Student: The target is bacterial large ribosomal subunit protein uL24: MKIKTGDNVKVLTGKDHGKTGKVTQTLFHEQKQRWFVVVEGLNAMKRHMKPRQRGEKGQVLELSRPVDASNVMVIDPSSKKPTRVGYKKEGSTKKRIAKVSGEYLD

The starting design is a 65-residue minibinder: GPSDEEALDIAKIFYRILNMEPKLGKKTEKSFLKELAEATREIFREKGKVTTDDLMKAARKILAQ

In silico complex, binder last:
Amino acid sequence: MKIKTGDNVKVLTGKDHGKTGKVTQTLFHEQKQRWFVVVEGLNAMKRHMKPRQRGEKGQVLELSRPVDASNVMVIDPSSKKPTRVGYKKEGSTKKRIAKVSGEYLD
Amino acid sequence: GPSDEEALDIAKIFYRILNMEPKLGKKTEKSFLKELAEATREIFREKGKVTTDDLMKAARKILAQ
């Protein structure tokens, strides 16, 4: 998969379309055989837990649902533009590059 | 913080939302969810808020045992 934890991404589809955020987790869904990502602050479900005892403050559950990796695009940190990810061979390894700028993403 | 039942519900929602079936090794689903519920209560006590990253870290720690 082209996307790594720490990348900034733009959401391409759905209710968060056009929003951006940092990838905090990458997940492989075994049943669907697809990669998903968790984007900080996006696709979030928030629930307030009511206090159950006297004097207890309400508590907050905030769960960011994974989004299919195909529905986000990496933001090139050098140009600040959404970009497709390419690779450049350096010896025996490949390093990611932003196709929009040609700069390394790593 | 949350009751035992609320924490268990949170653990179940987390499990279902991620739609991931982690390899449990020697643990049963019931045992895993119980441990995750306990971790959820500790996180609420410490931070007042529980996020996906918190639960992912807790789940990994539980499964590493």
């Amino acid at each position: 998969m082209k996307i790594k934890t720490g990348d900034n991404v733009k959401v391409l589809t759905g209710k968060d379309h056009g929003k951006t955020g940092k990838v905090t987790q990458t997940l492989f869904h075994e049943q669907k055989q697809r990669w998903f990502v968790v984007v900080e602050g996006l696709n979030a479900m928030k629930r307030h837990m009511k206090p159950r005892q006297r004097g207890e403050k309400g508590q907050v559950l905030e769960l960011s649902r994974p989004v299919d990796a195909s529905n986000v695009m990496v933001i090139d940190p050098s140009s600040k533009k959404p970009t497709r990810v390419g690779y450049k061979k350096e010896g025996s390894t490949k390093k990611r590059i932003a196709k929009v700028s040609g700069e390394y993403l790593d | 913080g949350p009751s035992d039942e609320e924490a268990l519900d949170i653990a179940k929602i987390f499990y279902r939302i991620l739609n991931m079936e982690p390899k449990l090794g020697k643990k049963t689903e019931k045992s895993f969810l119980k441990e995750l519920a306990e971790a959820t209560r500790e996180i609420f006590r410490e931070k007042g808020k529980v996020t996906t990253d918190d639960l992912m870290k807790a789940a990994r720690k539980i499964l590493a045992q």

How does it sit on the target?

Tutor: Every structure and outcome here comes from computation, with nothing measured. Binder Val50 pairs its backbone with target Val60 and Glu62, while binder Phe44 lies against Gln59, Val60 and Leu61 of the same target strand. Along the binder's first helix, Glu6, Ile10, Ile17 and Leu18 cover a surface that includes target Met49, Met45 and Pro66.

Student: What does the binder substitution L18M do?

Tutor: It brings a large predicted gain and becomes the baseline, the best design so far, on which new substitutions are made. Leu18 touches target Pro66, whereas Met18 also reaches Leu27 and Val38. Its longer, flexible side chain probably fits this hydrophobic patch better. Binder Ile17 also gains contact with target Leu63, and binder Asn19 a hydrogen bond to target Gln31.

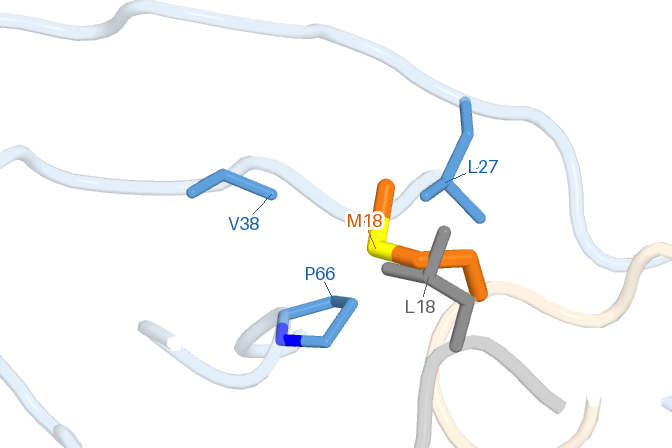
L18M, with the old side chain gray, the new one orange, and target Leu27, Val38 and Pro66 blue. Each close-up shows one of several predicted models, with close polar atoms joined by dashes; the text goes by what most predictions agree on, which may be fewer bonds.

Student: And G1W with I13M?

Tutor: The pair is predicted to diminish binding sharply. Trp1 lies against target Glu56 and Gln59 but loses glycine's backbone hydrogen bond to Arg52. Met13 keeps target Met45 and adds Leu63, which binder Ile17 relinquishes. Either substitution could be responsible.

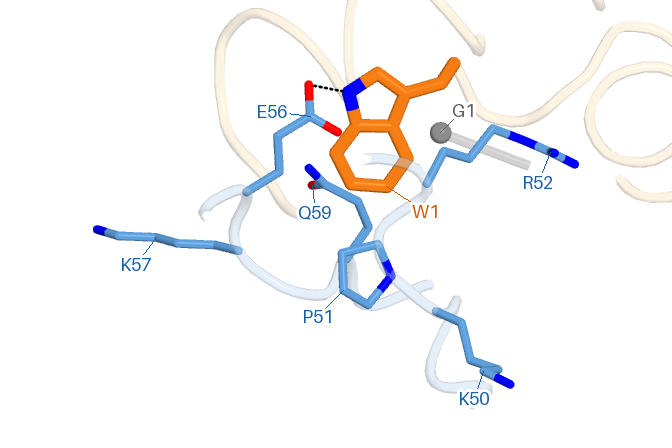
G1W near target Lys50, Arg52, Glu56 and Gln59.

Student: How does M18Y fare?

Tutor: It is a large predicted loss. Tyr18 touches the same patch as methionine and adds a hydrogen bond to the backbone of target Ser64. However, binder Ile17 and Asn19 lose target Leu63 and Gln31, suggesting that the rigid ring unsettles its neighbors.

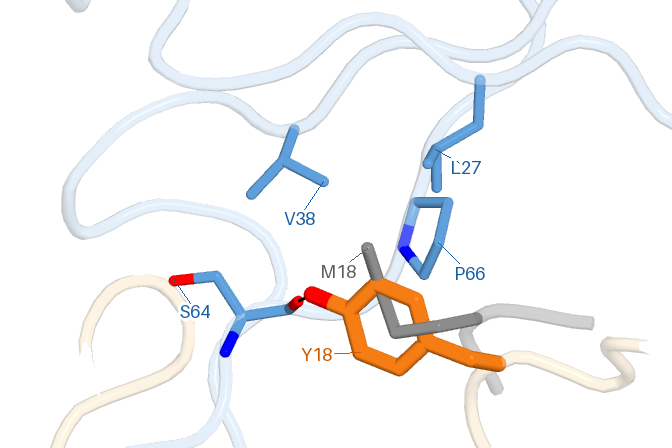
M18Y with target Leu27, Val38, Ser64 and Pro66.

Student: What about R45K and R60K together?

Tutor: They are predicted to be very harmful. Position 45 only grazes target Gln59 with either side chain. Lys60 lacks arginine's hydrogen bond to target Gln25, and binder Asp53 loses its own bond to that residue. These modest changes do not clearly explain so large a drop.

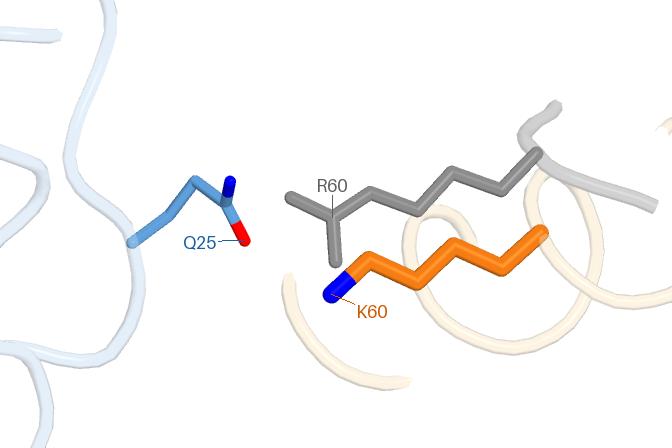
R60K beside target Gln25.

Student: And M18F?

Tutor: That is predicted to be deleterious, though less so than tyrosine. Phe18 retains target Leu27, Val38 and Pro66, but binder Ile17 and Asn19 lose the same contacts again. Shape and flexibility seem to matter here as well as hydrophobicity.

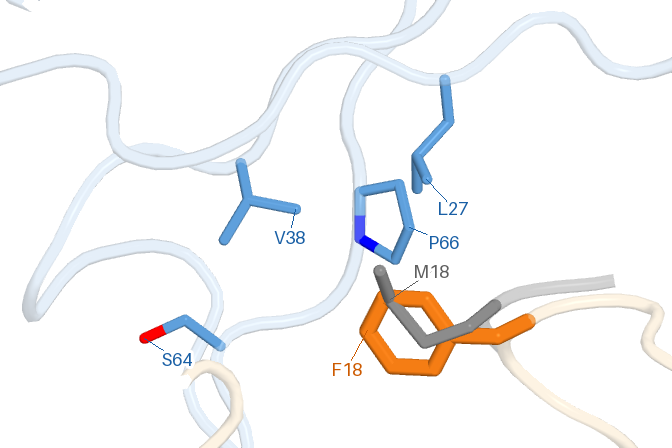
M18F with target Leu27, Val38, Ser64 and Pro66.

Student: What happens with N19Y plus E21Y?

Tutor: A large predicted loss follows. Asn19 rests against target His29 and hydrogen-bonds to Gln31, which binder Glu21 just brushes. Neither tyrosine finds a lasting partner, and binder Met18 loses target Val38. This polar edge may suit a small amide better than a ring, although the two effects cannot be separated.

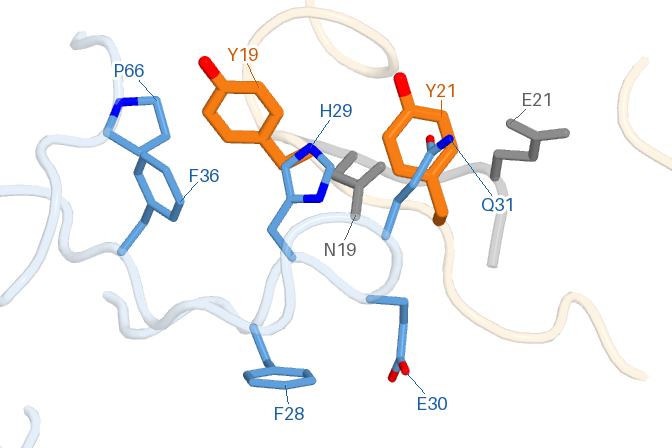
N19Y and E21Y near target His29, Glu30 and Gln31.

Student: What does L55F do?

Tutor: It is predicted to diminish binding greatly. Leu55 skims target Leu63, while Phe55 presses against both Leu61 and Leu63. Meanwhile, binder Ile13 and Phe44 lose target Met45 and Met49, respectively. The extra bulk may improve local contact at the expense of the surrounding fit.

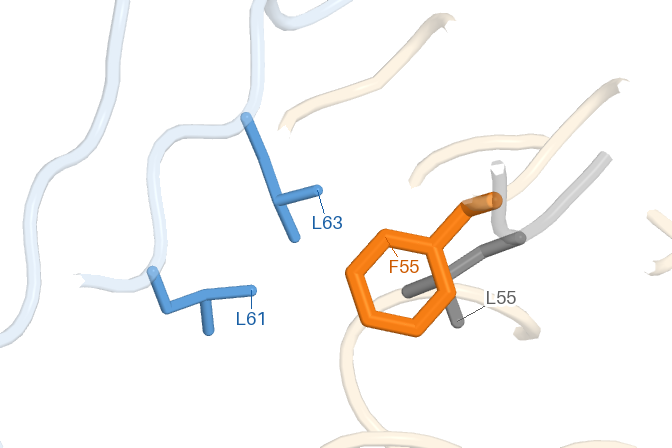
L55F beside target Leu61 and Leu63.

Student: And T28S?

Tutor: This one is predicted to be neutral and is not kept. Neither threonine nor serine in this binder loop makes a persistent target contact, so the missing methyl group probably matters little.

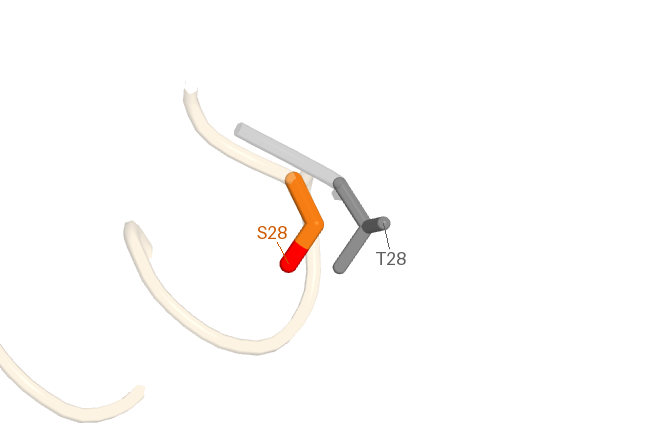
T28S, with no target residue near enough to draw.

Student: How about D9Y?

Tutor: It is predicted to be strongly deleterious. Asp9 forms a salt bridge with target Arg47, which Tyr9 scarcely reaches. Farther along the helix, binder Met18 loses target Val38 and Pro66, while binder Met20 picks up Leu27, His29 and Phe36 on the target. That rearrangement may matter more than the salt bridge itself.

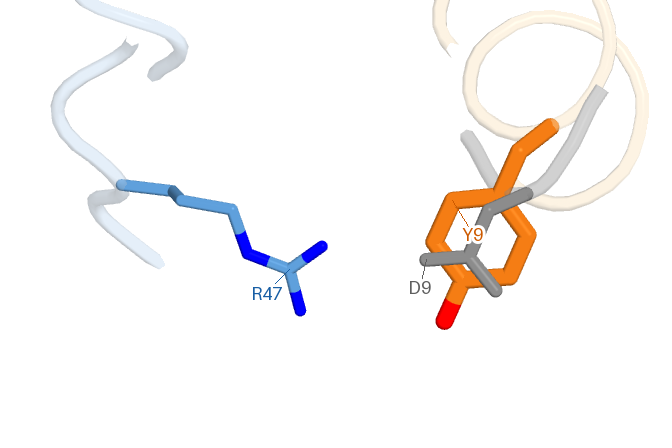
D9Y beside target Arg47.

Student: What comes of I43L?

Tutor: It is predicted to be helpful, and this design becomes the baseline. Neither residue has a stable contact with the target. Elsewhere, binder Met18 gains target Gln25 and binder Lys49 loses target Val60. A change in the binder's internal packing is possible, but the contacts leave the gain unexplained.

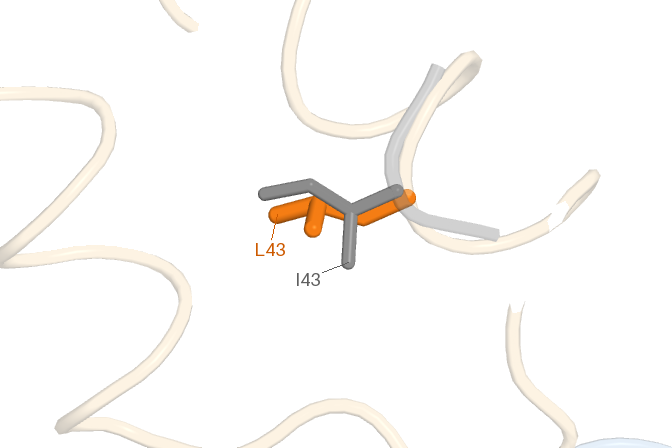
I43L, with no target residue close enough to show.

Student: And I17M with D54S?

Tutor: Together they are predicted to boost binding, so both enter the baseline. Met17 keeps isoleucine's contacts with target Leu63 and Arg65 and extends to Pro66. Position 54 has no regular target partner before or after. Binder Thr52 gains target Val38, while the salt bridge from binder Asp9 disappears. Methionine's reach is a plausible cause, but Ser54 could contribute indirectly.

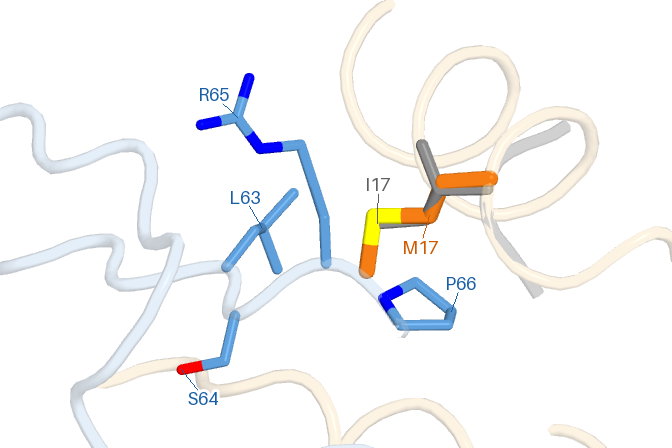
I17M with target Leu63, Ser64, Arg65 and Pro66.

Student: What about R45H?

Tutor: It is predicted to be harmless but no improvement, so Arg45 stays. Histidine, like arginine, makes only glancing contact with target Gln59.

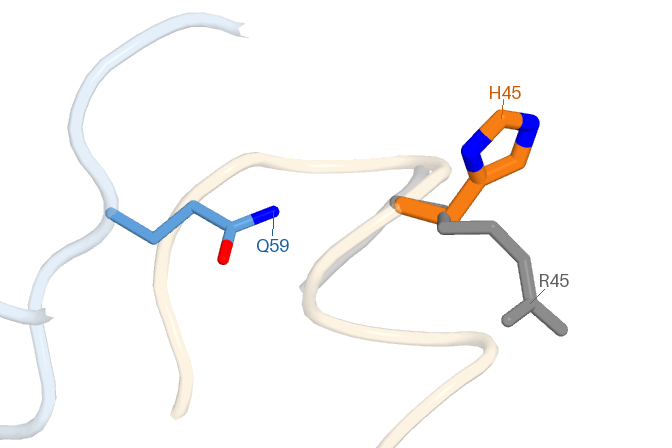
R45H beside target Gln59.

Student: How does V50E fare?

Tutor: The predicted loss is large. Val50 pairs with the target strand and rests its side chain on target Leu61. With Glu50, the binder cannot be placed reliably, so its new contacts are unknown. A charge probably suits this hydrophobic spot poorly, and glutamate favors strands less than valine does.

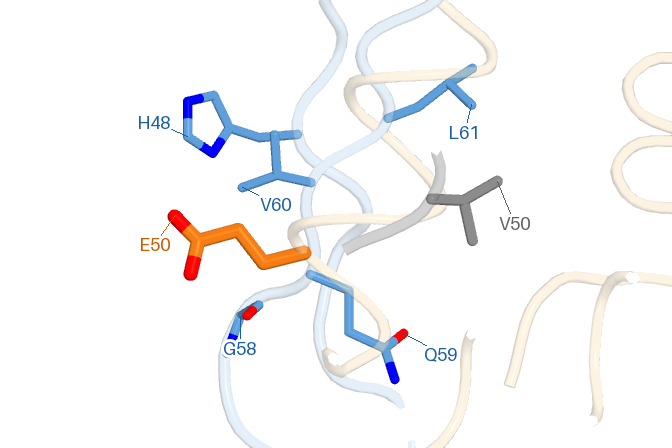
V50E overlaid on the earlier design's pose, near target Gln59, Val60 and Leu61.

Student: And S3R with L55R?

Tutor: This design is predicted to diminish binding severely. Ser3 and Leu55 lightly touch target Arg52 and Leu63, respectively, and the variant has no dependable placement. Arg3 might be repelled by nearby positive charges, or Arg55 might bring charge into a hydrophobic space.

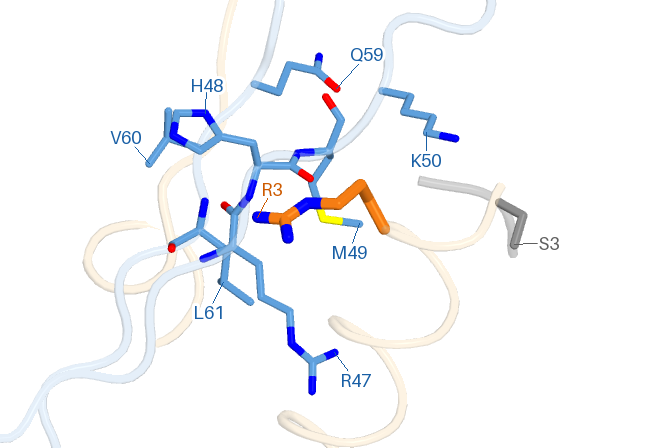
S3R overlaid on the earlier design's pose, near target Arg47, Met49, Lys50 and Gln59.

Student: What does V50Y do?

Tutor: It is predicted to be very harmful. Tyr50 still touches target Leu61, but valine's backbone hydrogen bonds to target Val60 and Glu62 are gone. Binder Phe44 also loses target Met49 and Val60. The ring is probably too bulky to let the strands pair.

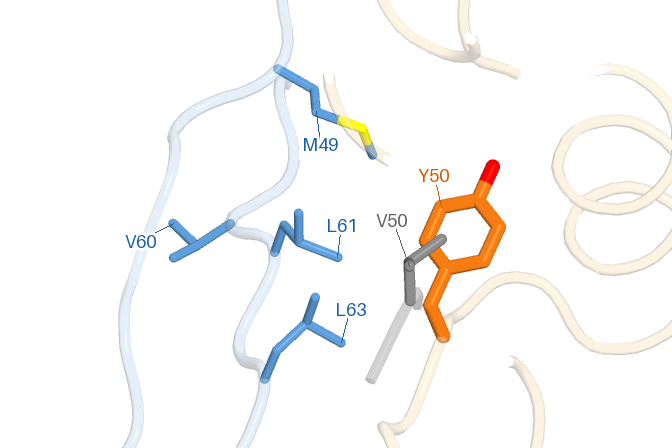
V50Y with target Met49, Val60, Leu61 and Leu63.

Student: And E6P?

Tutor: It is predicted to be neutral, leaving the baseline unchanged. Pro6 gives up glutamate's contact with target Met49 and salt bridge with Arg52, and binder Gly1 loses hydrogen bonds to target Arg52, Glu56 and Gln59. These interactions near the binder's tip apparently contribute little.

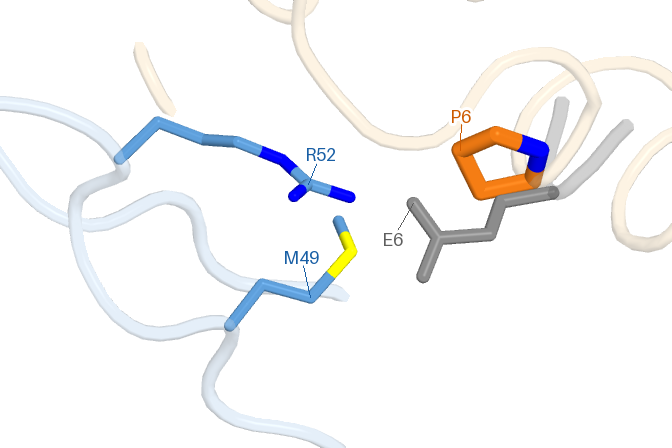
E6P near target Met49 and Arg52.

Student: What about G1S with L55K?

Tutor: They give a large predicted loss. In the baseline, the Gly1 backbone bonds to target Lys50, Arg52, Glu56 and Gln59, and Leu55 sits at the edge of target Leu63. The variant's placement is too uncertain for comparison. As this echoes the design containing L55R, charge at position 55 is a suspect, though neither design isolates it.

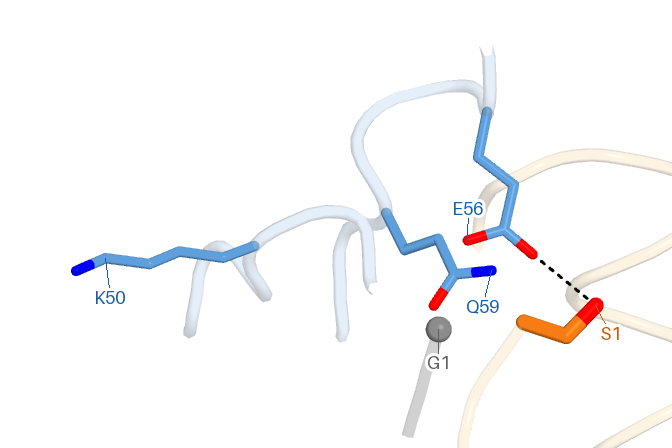
G1S near target Lys50, Glu56 and Gln59.

Student: How does R60E fare?

Tutor: The charge reversal is predicted to be harmless, with no gain, and Arg60 is retained. Glu60 loses the hydrogen bond to target Gln25 and hardly reaches it. Losing that bond alone is therefore unlikely to explain the result for R45K with R60K.

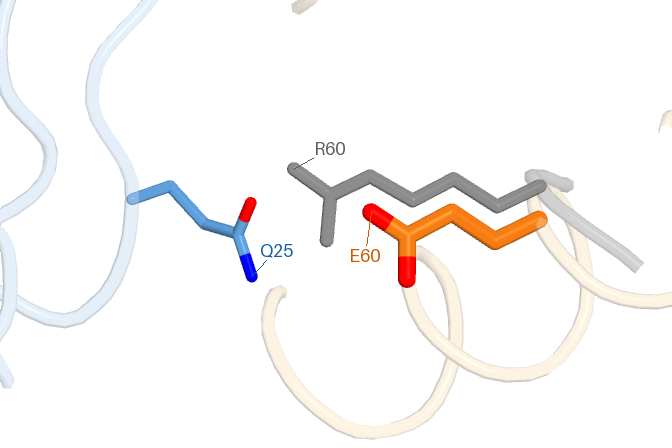
R60E beside target Gln25.

Student: Which design is best overall?

Tutor: The one carrying L18M, I43L, I17M and D54S, a large predicted gain over the start, with a confidently modelled interface: GPSDEEALDIAKIFYRMMNMEPKLGKKTEKSFLKELAEATRELFREKGKVTTDSLMKAARKILAQ

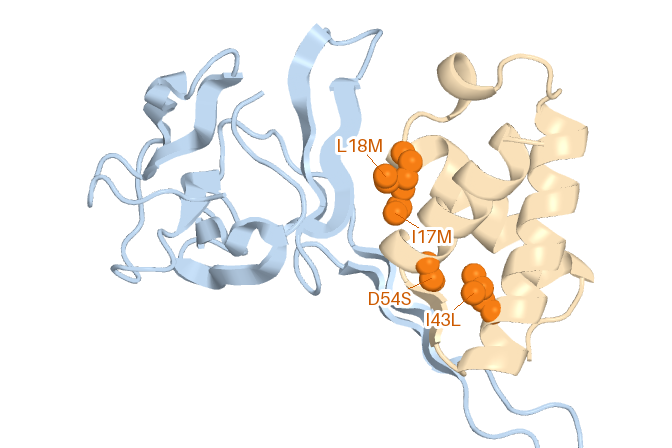
The final complex, with the target pale blue, the binder pale orange and the side chains that differ from the start as orange spheres.

Student: So what does this target want from a binder?

Tutor: The predictions favor backbone pairing with target Val60 and Glu62, using a compact, strand-forming valine at binder position 50, with Phe44 alongside. They also favor flexible hydrophobic side chains over target Leu27, Val38, Leu63 and Pro66. Methionine at binder position 18 has the clearest support, while Met17 is supported only together with Ser54. In the binder, they further favor Asn19 at the polar edge and leucine at positions 43 and 55.

They argue against aromatic rings at binder positions 9, 18, 50 and 55, paired tyrosines at 19 and 21, paired lysines at 45 and 60, glutamate at 50 and probably positive charge at 55. Positions 6, 28, 45 and 60 each tolerate the single substitution tried. Above all, the predictions favor side chains that add contact without disturbing the strand pairing or the fit around binder Met18.